The target is dihydroneopterin aldolase, or possibly one domain of it, with this sequence: MPTDAQNACFEAGIKFGSLYHQFAGTPVSPESADSLARAIEESIANQPYCEAVRVTIRRDELEAALEDATADYTELTGRFLDVEMDIEYEGTAVQTKMEMEDGYPLMKLVSVEE

The starting binder is an antibody Fv, with these heavy-chain and light-chain variable domains: VH: QVQLQESGPGLVAPSQSLSITCTVSGFSLTGHHVNWVRQPPGKGLEWLGMIKSDGRTYYNSALKSRLSISKDNSKSQVFLKMNSLHTDDTARYYCARSVQRLFDYWGQGTTVTVSS VL: DIVLTQSPASLSASVGETVTITCRASGNINGRLAWYQQKQGKSPQLLVYYADRLADGVPSRFSGSGSGTQYSLKINSLQPDDFGSYYCQHSLRLYTFGGGTKLEIK

The two are predicted to dock like this:
């Protein structure tokens, strides 16, 4: 039988996959970043085992991406996202984050509390 | 509009049991979690426990052996029971809704005095 | 079990002053810290969450900061309505409140 910690970590992976696949590619500008971040949080936080979600869309990275662009918006990618997520499964709590490492949006376990 | 309201016995003798009812309106107990918090006179807040939307319960480890939380979803009521009361259990008892681990709506609280 | 130690336990200040209240955790809580305000005779109200985000309707003269084990609530330019008690709370796994800070008018 999988442990509660193994199941909690699996749920964390599912929730990150859901967040990224549902919102990557969404148009975003520096002006719309905060409202989009709130929408992502609300969408993901209602799912089972998801206790809390904090999303920050990096305005400085958006502004840098737009310096030479012909549009005033770009597509949301992991480059622009900081995500922290708290998962709870049967009393086991898992804290997670997503951050860019070597050009890849790496999803990490921060702690597992049994 | 979201509201929570506590109803309790007021005065209870030591060694007896405490029962408090939290009646909620403006949201469903199948979609939200409810917490119990108490505050002794002139003192700080102490989290007692919660019942999640799916019915799972969690308790403050120091009080776990004396606490029981249950609910009736159809009546929009959450129940706190505490056994083996001491005078130290004299406090104002609140129920509070939590969303994303934050207590966004609180009842006004009900005072329980444990005295012979 | 991670405990929260608030300081000071009480504080007297005048309207217009700036005050800072601190909350120290006995272990890393990864920014999962909220601040609640409780006015005399009232229920607590959420003020700050995730260490530095203001709840809806909270004036910008309130600010939260910190990480790891050290957290602060700063109130700029105190107003008469700001006097009362302040509690920090972590939500790492379950919930724990700090001991509170009572802010009184001088």
């Amino acid at each position: 039988m999988p442990t509660d910690a193994q199941n909690a970590c699996f749920e964390a992976g599912i929730k990150f996959g859901s967040l990224y696949h549902q919102f990557a590619g969404t148009p975003v500008s520096p002006e719309s970043a905060d409202s989009l971040a709130r929408a992502i949080e609300e969408s993901i936080a209602n799912q089972p085992y998801c206790e809390a979600v904090r999303v920050t869309i990096r305005r400085d990275e958006l502004e840098a991406a737009l310096e030479d662009a012909t549009a005033d918006y770009t597509e949301l990618t992991g480059r622009f996202l900081d995500v922290e997520m708290d998962i709870e499964y049967e009393g086991t709590a898992v804290q997670t984050k997503m951050e860019m490492e070597d050009g890849y949006p790496l999803m990490k376990l921060v702690s597992v509390e049994e | 509009q979201v509201q929570l309201q506590e109803s309790g016995p007021g005065l209870v003798a030591p060694s007896q049991s405490l029962s408090i009812t939290c009646t909620v309106s403006g949201f469903s107990l199948t979609g939200h979690h409810v917490n119990w918090v108490r505050q002794p006179p002139g003192k700080g807040l102490e989290w007692l426990g919660m019942i999640k939307s799916d019915g799972r319960t969690y308790y403050n480890s120091a009080l776990k052996s004396r606490l029981s939380i249950s609910k009736d979803n159809s009546k929009s009521q959450v129940f706190l029971k505490m056994n083996s009361l001491h005078t130290d259990d004299t406090a104002r008892y609140y129920c509070a809704r939590s969303v994303q681990r934050l207590f966004d709506y609180w009842g006004q609280g009900t005072t329980v005095t444990v005295s012979s | 079990d991670i405990v929260l130690t608030q300081s000071p336990a009480s504080l007297s200040a005048s309207v217009g002053e700036t005050v800072t209240i601190t909350c120290r955790a006995s272990g890393n809580i990864n920014g999962r810290l909220a601040w609640y305000q409780q006015k005399q005779g009232k229920s607590p109200q959420l003020l700050v969450y995730y260490a530095d985000r203001l709840a809806d309707g909270v004036p910008s003269r309130f600010s939260g900061s910190g990480s790891g084990t050290q957290y602060s609530l700063k109130i700029n330019s105190l107003q008469p309505d700001d006097f009362g008690s302040y509690y920090c709370q972590h939500s790492l796994r379950l919930y724990t409140f700090g001991g509170g800070t009572k802010l009184e008018i001088k």

The site lies mostly on the target's strands, including Glu51 to Thr56, Glu84 to Glu88, Ala93, Gln95, Val110 and Glu113. Loop residues Glu90, Gly91 and Glu114 and helical residues Arg38, Glu41 and Ala45 extend it. The surface is largely acidic, although Arg38 and Arg54 add positive charge.

All structures and outcomes here are computed, and none has been tested by experiment. Residues are numbered sequentially along each chain. Each variant is made from, and compared with, the best design so far, called the parent.

If the heavy-chain K52R variant were built, would it be expected to bind better than the parent?

Result: Probably not; they would be even. In CDR-H2, Lys52 forms salt bridges with target Glu51 and Glu88, and arginine keeps both while resting against Glu88. Nearby, heavy-chain Arg56 trades its bridge to target Glu88 for one to Glu90, and heavy-chain Tyr58 and Gln100 lose contacts. Either positive side chain seems to suit this acidic pair, and Lys52 stays.

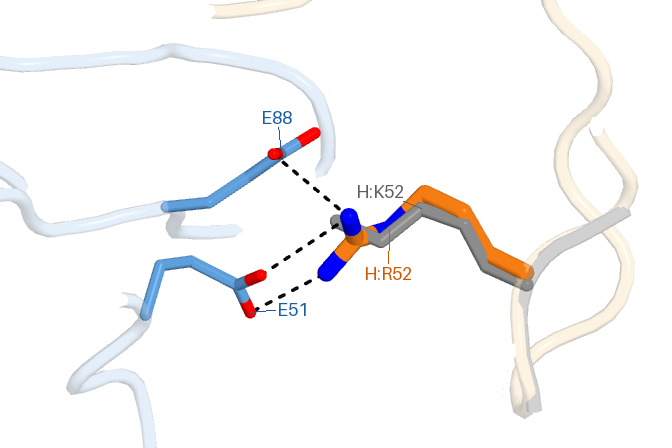
Heavy-chain K52R beside target Glu51 and Glu88, with the old side chain in gray, the new one in orange and target residues in blue. Here and below, any dashes link polar atoms that lie close in one sampled model; the text goes by what most predictions agree on, which may be fewer bonds.

Is the light-chain D52R variant predicted to be the better binder?

Result: No, it is predicted to be comparable. Asp52, in CDR-L2, forms a salt bridge with target Arg54, whereas arginine makes no lasting contact with the target. That bridge apparently contributes little, as is common for charge pairs exposed to water. The parent is unchanged.

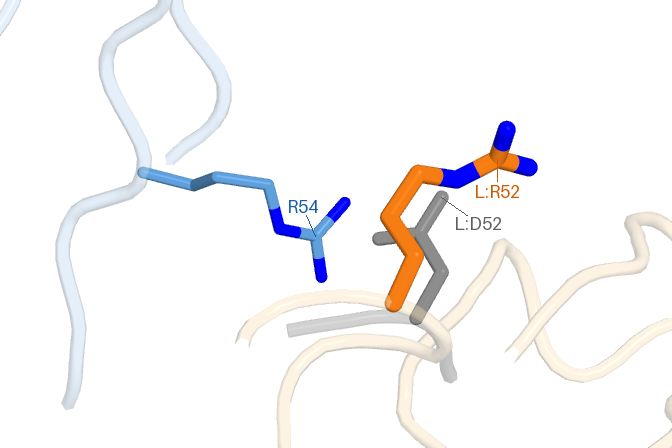
Light-chain D52R near target Arg54.

Does heavy-chain R101K leave predicted binding intact?

Result: Yes, and it improves it. Arg101, in CDR-H3, only lies against target Glu51. Lysine touches Glu51, Ala52 and Asp86 and forms a salt bridge with Asp86. Elsewhere, light-chain Asn30 meets target Val110, and the backbone of light-chain Leu92 hydrogen-bonds to target Gln95. The slimmer side chain may place its charge more easily in this setting. This variant becomes the parent.

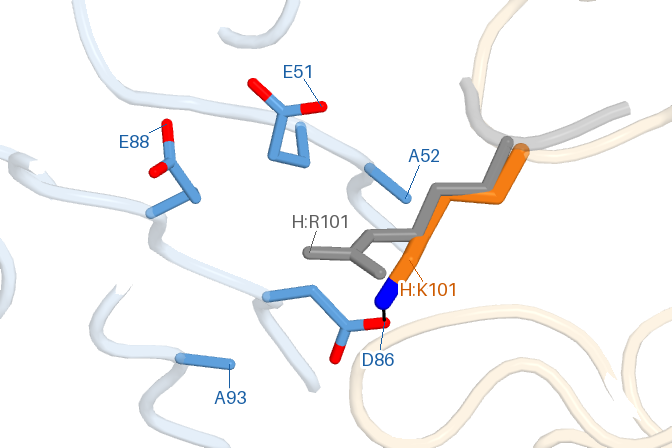
Heavy-chain R101K among target Glu51, Ala52, Asp86 and Glu88.

Would the light-chain N30E/L92G variant be expected to beat the parent at binding the target?

Result: Most likely, yes. In CDR-L1, Glu30 rests on target Val110 just as asparagine did. In CDR-L3, Leu92 lay against target Gln95 and Glu113 and made a backbone hydrogen bond to Gln95, which glycine only grazes. Meanwhile heavy-chain His33 gains a hydrogen bond to target Glu51, Lys52 settles against target Glu88, and Arg56 shifts from target Glu88 toward Glu90.

Removing the leucine might let the Fv sit differently, but neither mutation is tested alone, so the credit cannot be divided. Both are carried forward.

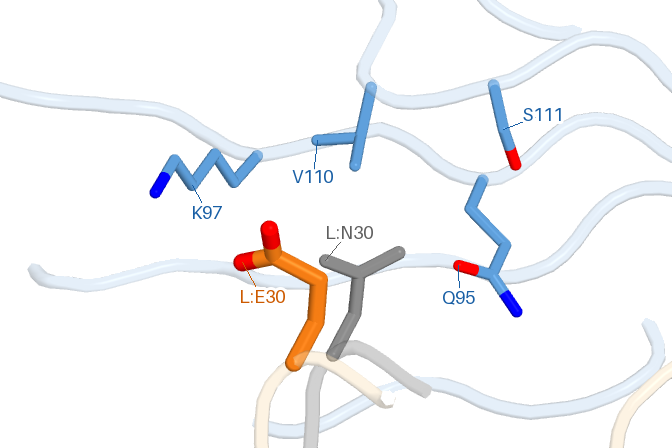
Light-chain N30E, shown with target Gln95, Lys97, Val110 and Ser111.

Is the heavy-chain T57K variant predicted to bind more strongly?

Result: No, the prediction is about the same. Neither threonine nor lysine at this CDR-H2 position holds a contact with the target, although light-chain Arg53 picks up a hydrogen bond to target Thr56. Extra positive charge seems of little use where it reaches no acidic partner. Thr57 stays.

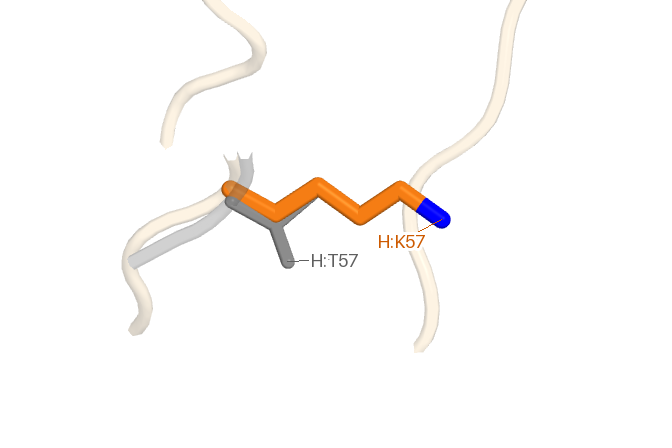
Heavy-chain T57K, with no target residue near enough to be drawn.

Is modelled binding preserved by heavy-chain R56Y?

Result: No, it is impaired. Arg56, in CDR-H2, lies along target Glu90 and Gly91 and forms a salt bridge with Glu90. Tyrosine covers the same residues but cannot supply the charge. Heavy-chain Tyr58 and Lys101 gain contacts, while heavy-chain Lys52 and light-chain Arg93 lose some. The drop suggests that this loop needs its charge matched as well as its surface covered. Arg56 is kept.

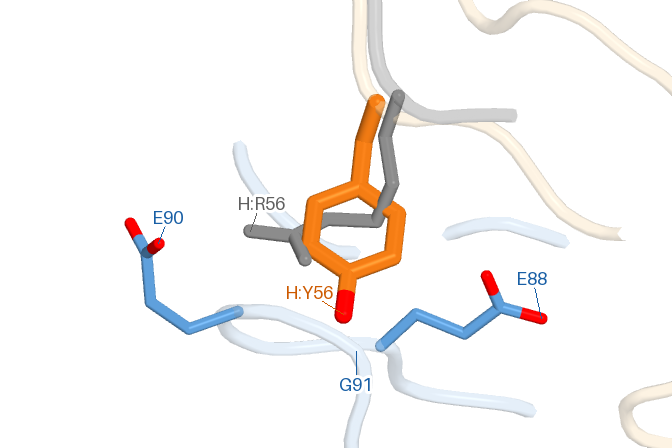
Heavy-chain R56Y next to target Glu88, Glu90 and Gly91.

Assuming the light-chain R93T variant were made, would it be expected to outdo the parent?

Result: Probably not; it would fall far short. Arg93, in CDR-L3, hydrogen-bonds to the backbone of target Gly91, Glu113 and Glu114 and lies against Ala93 and Glu113. With threonine, the binder can no longer be placed reliably on the target. Arginine's long side chain ends in a group that can donate hydrogen bonds in several directions, and short, neutral threonine probably cannot span these partners. The parent stands.

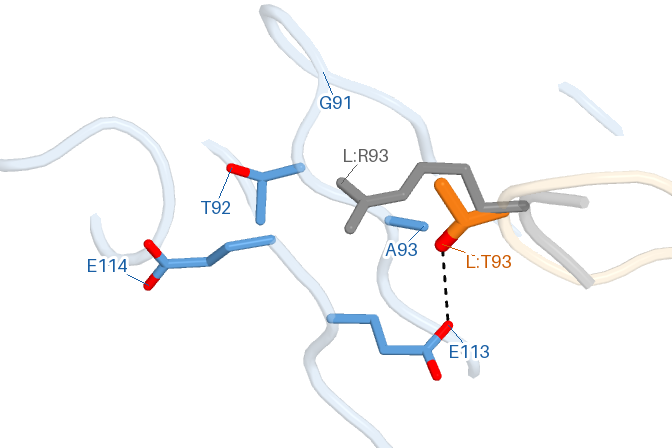
Light-chain R93T, shown with target Gly91, Ala93, Glu113 and Glu114.

Is the light-chain E30Y/R93N variant predicted to be the better binder here?

Result: No, it is predicted to be worse. Tyr30 takes over the contact of Glu30 with target Val110. Asn93 still touches target Ala93 and hydrogen-bonds to Glu113, but arginine's bonds to the target backbone are gone. Heavy-chain Lys101 gains a contact with target Ala52. The lost backbone bonds are a plausible cause, though this variant cannot separate the two mutations. Neither is kept.

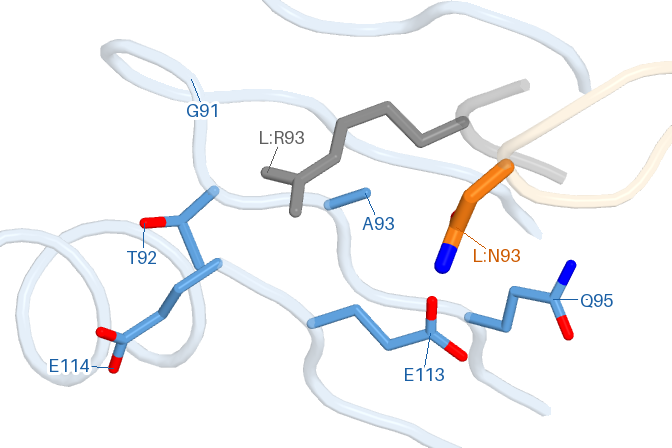
Light-chain R93N from the E30Y/R93N variant, near target Gly91, Ala93, Gln95 and Glu113.

Does light-chain R32L/R93Y leave predicted binding intact?

Result: No, it impairs it severely. In the parent, Arg32 of CDR-L1 forms salt bridges with target Glu84 and Asp86 and touches Gln95, while Arg93 holds the target backbone. The variant has no dependable binding arrangement, so its contacts cannot be read. Leucine and tyrosine both remove positive charge facing an acidic surface, but the share owed to each is unknown. Both arginines stay.

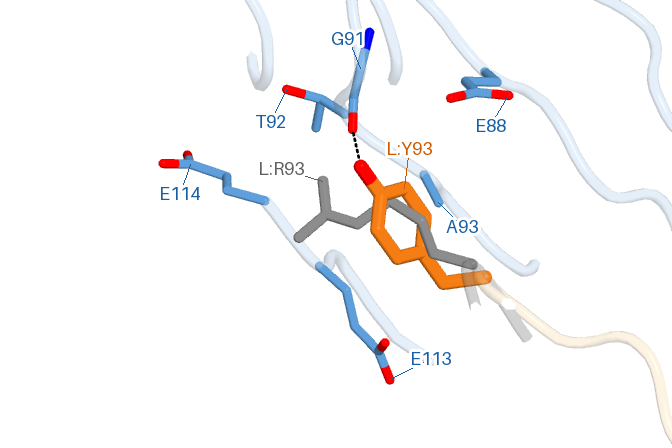
Light-chain R93Y from the R32L/R93Y variant, with target Glu88, Gly91, Ala93, Glu113 and Glu114.

Would light-chain R93N on its own be expected to bind better than the parent?

Result: Probably not; it would fall far behind. Arginine's hold on target Gly91, Glu113 and Glu114 gives way to a complex too uncertain to interpret. Asparagine can donate hydrogen bonds, but it probably lacks the reach and charge needed here. The same mutation did less harm alongside E30Y, a difference the contacts do not explain. The parent is retained.

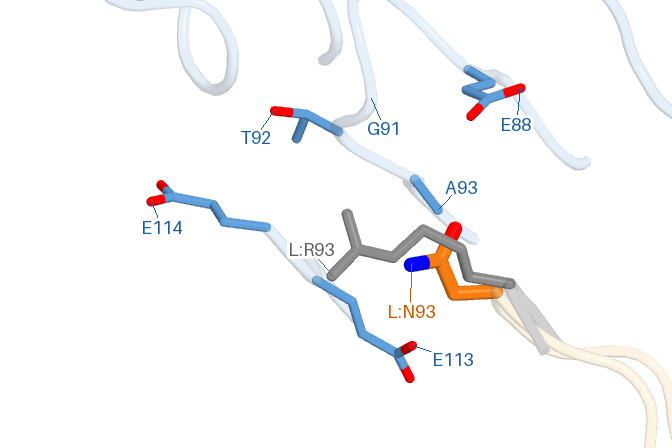
Light-chain R93N beside target Gly91, Ala93, Glu113 and Glu114.

Is the light-chain S91N variant predicted to be the stronger binder?

Result: Yes, it is predicted to be better. Neither serine nor asparagine at this CDR-L3 position makes a stable contact with the target, and the only gain is heavy-chain Lys101 touching target Ala52. Asparagine may help shape the neighboring loops, but the contacts leave the reason open. Asn91 joins the parent.

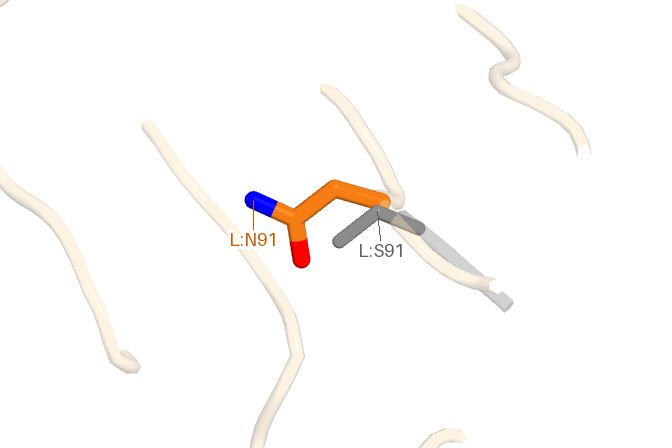
Light-chain S91N, with no target residue close enough to appear.

Does modelled binding hold up with light-chain R93H?

Result: No, it weakens. In this parent, Arg93 forms a salt bridge with target Glu113 in addition to its backbone hydrogen bonds. Histidine keeps only the contact with target Ala93, and heavy-chain Gln100 loses touch with target Ala45. Being shorter and mostly uncharged at neutral pH, histidine appears to share the shortcomings of the other replacements. Arg93 remains.

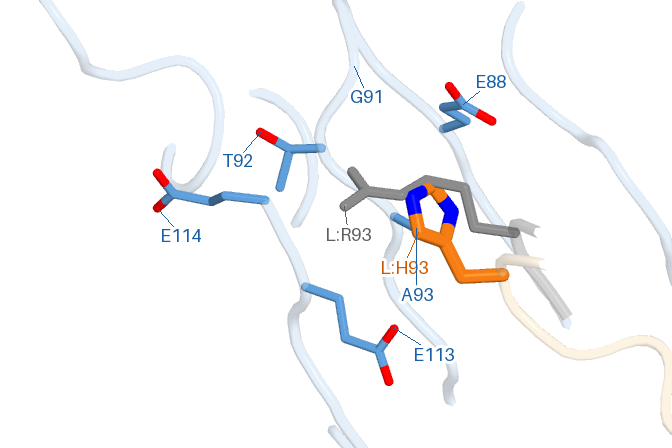
Light-chain R93H near target Gly91, Ala93, Glu113 and Glu114.

If the light-chain Y50W variant were built, would it be expected to beat the parent?

Result: Most likely, yes. Tyr50, in CDR-L2, lies over target Val53 and Arg54, and its backbone hydrogen-bonds to Arg54. Tryptophan keeps all of this and extends to target Ala52 and Glu84. The larger ring system probably helps by covering more of the strands without disturbing existing contacts. This variant becomes the parent.

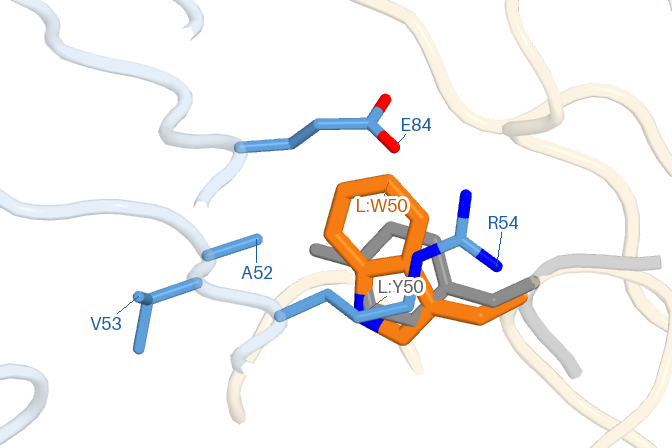
Light-chain Y50W against target Ala52, Val53, Arg54 and Glu84.

Is a variant combining heavy-chain K101R with light-chain D52N predicted to bind better?

Result: No, it is predicted to be comparable. Arg101 keeps lysine's salt bridge to target Asp86 and adds one to Glu88, while resting on Glu51 instead of Ala52 and Asp86. Asn52 gives up aspartate's bridge to target Arg54 and only brushes it. Heavy-chain Gln100 gains a hydrogen bond to the backbone of target Glu51, and light-chain Arg93 touches target Glu88.

Unlike in the starting design, Arg101 now reaches Asp86, so making that bridge may matter more than which basic residue makes it. The two mutations could also offset each other. Neither is carried forward.

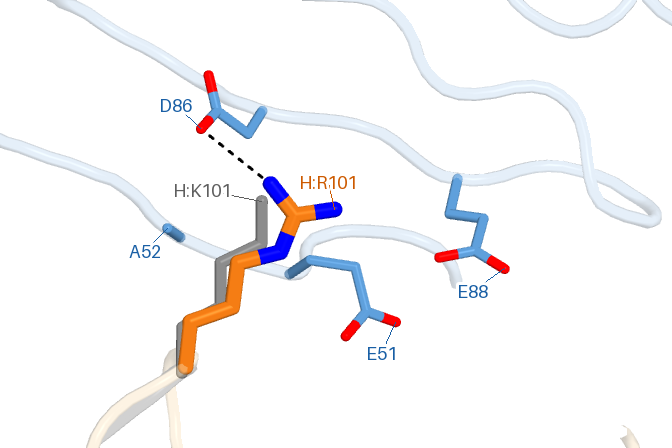
Heavy-chain K101R among target Glu51, Ala52, Asp86 and Glu88.

Does light-chain R53N leave predicted binding intact?

Result: Yes, essentially untouched. Arg53, in CDR-L2, forms a salt bridge with target Glu41, hydrogen-bonds to the backbone of Val55 and lies against Arg54, but it also sits close to the like charges of Arg38 and Arg54. Asparagine replaces all this with a hydrogen bond to target Arg54. Lost attraction and relieved repulsion may roughly cancel, and the parent is unchanged.

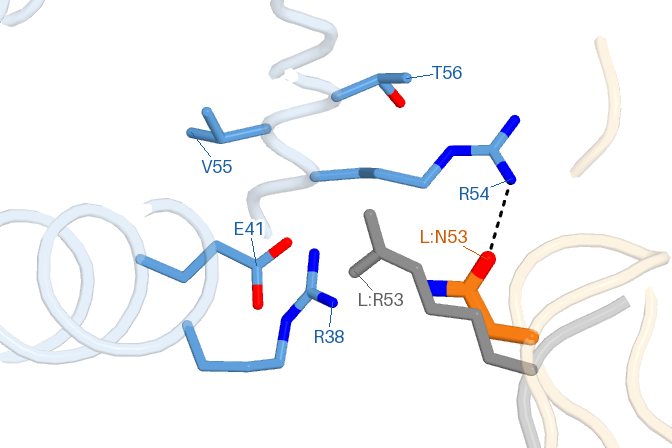
Light-chain R53N, shown with target Arg38, Glu41, Arg54, Val55 and Thr56.

The best design overall carries heavy-chain R101K and light-chain N30E/Y50W/S91N/L92G. It is predicted to bind far better than the starting design, and its interface is modelled with confidence.

Its sequences are: VH: QVQLQESGPGLVAPSQSLSITCTVSGFSLTGHHVNWVRQPPGKGLEWLGMIKSDGRTYYNSALKSRLSISKDNSKSQVFLKMNSLHTDDTARYYCARSVQKLFDYWGQGTTVTVSS VL: DIVLTQSPASLSASVGETVTITCRASGNIEGRLAWYQQKQGKSPQLLVYWADRLADGVPSRFSGSGSGTQYSLKINSLQPDDFGSYYCQHNGRLYTFGGGTKLEIK

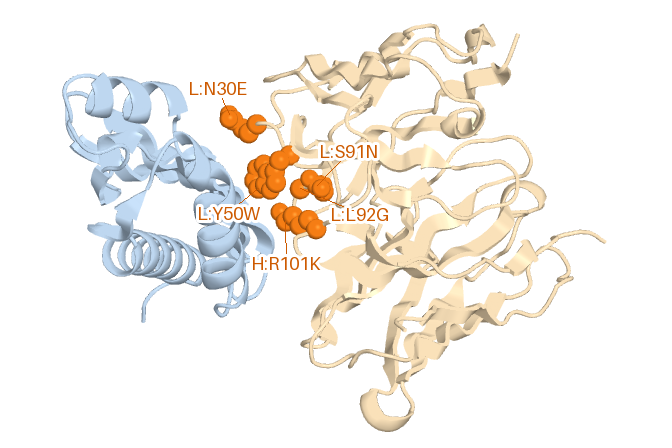
The final complex, with the target in pale blue, the binder in pale orange and the side chains that differ from the start as orange spheres.

For this target, the predictions favor long, positively charged side chains that reach specific partners. The clearest case is light-chain Arg93, which holds the backbone of target Gly91, Glu113 and Glu114. On the heavy chain, they favor Arg56 at target Glu90, lysine or arginine at position 52 facing target Glu51 and Glu88, and a basic residue at 101, best supported as lysine, bridging to target Asp86. Light-chain Arg32 pairs with target Glu84 and Asp86, although its contribution is never isolated.

They also favor tryptophan at light-chain position 50, spread over target Ala52 to Arg54, along with light-chain Asn91 and the Glu30/Gly92 pair, whose benefits are harder to trace. Light-chain positions 52 and 53, near target Arg54, appear tolerant, and positive charge at heavy-chain position 57 brings no predicted gain. What the predictions most advise against is replacing light-chain Arg93 or heavy-chain Arg56 with a neutral side chain, even one that still touches the target.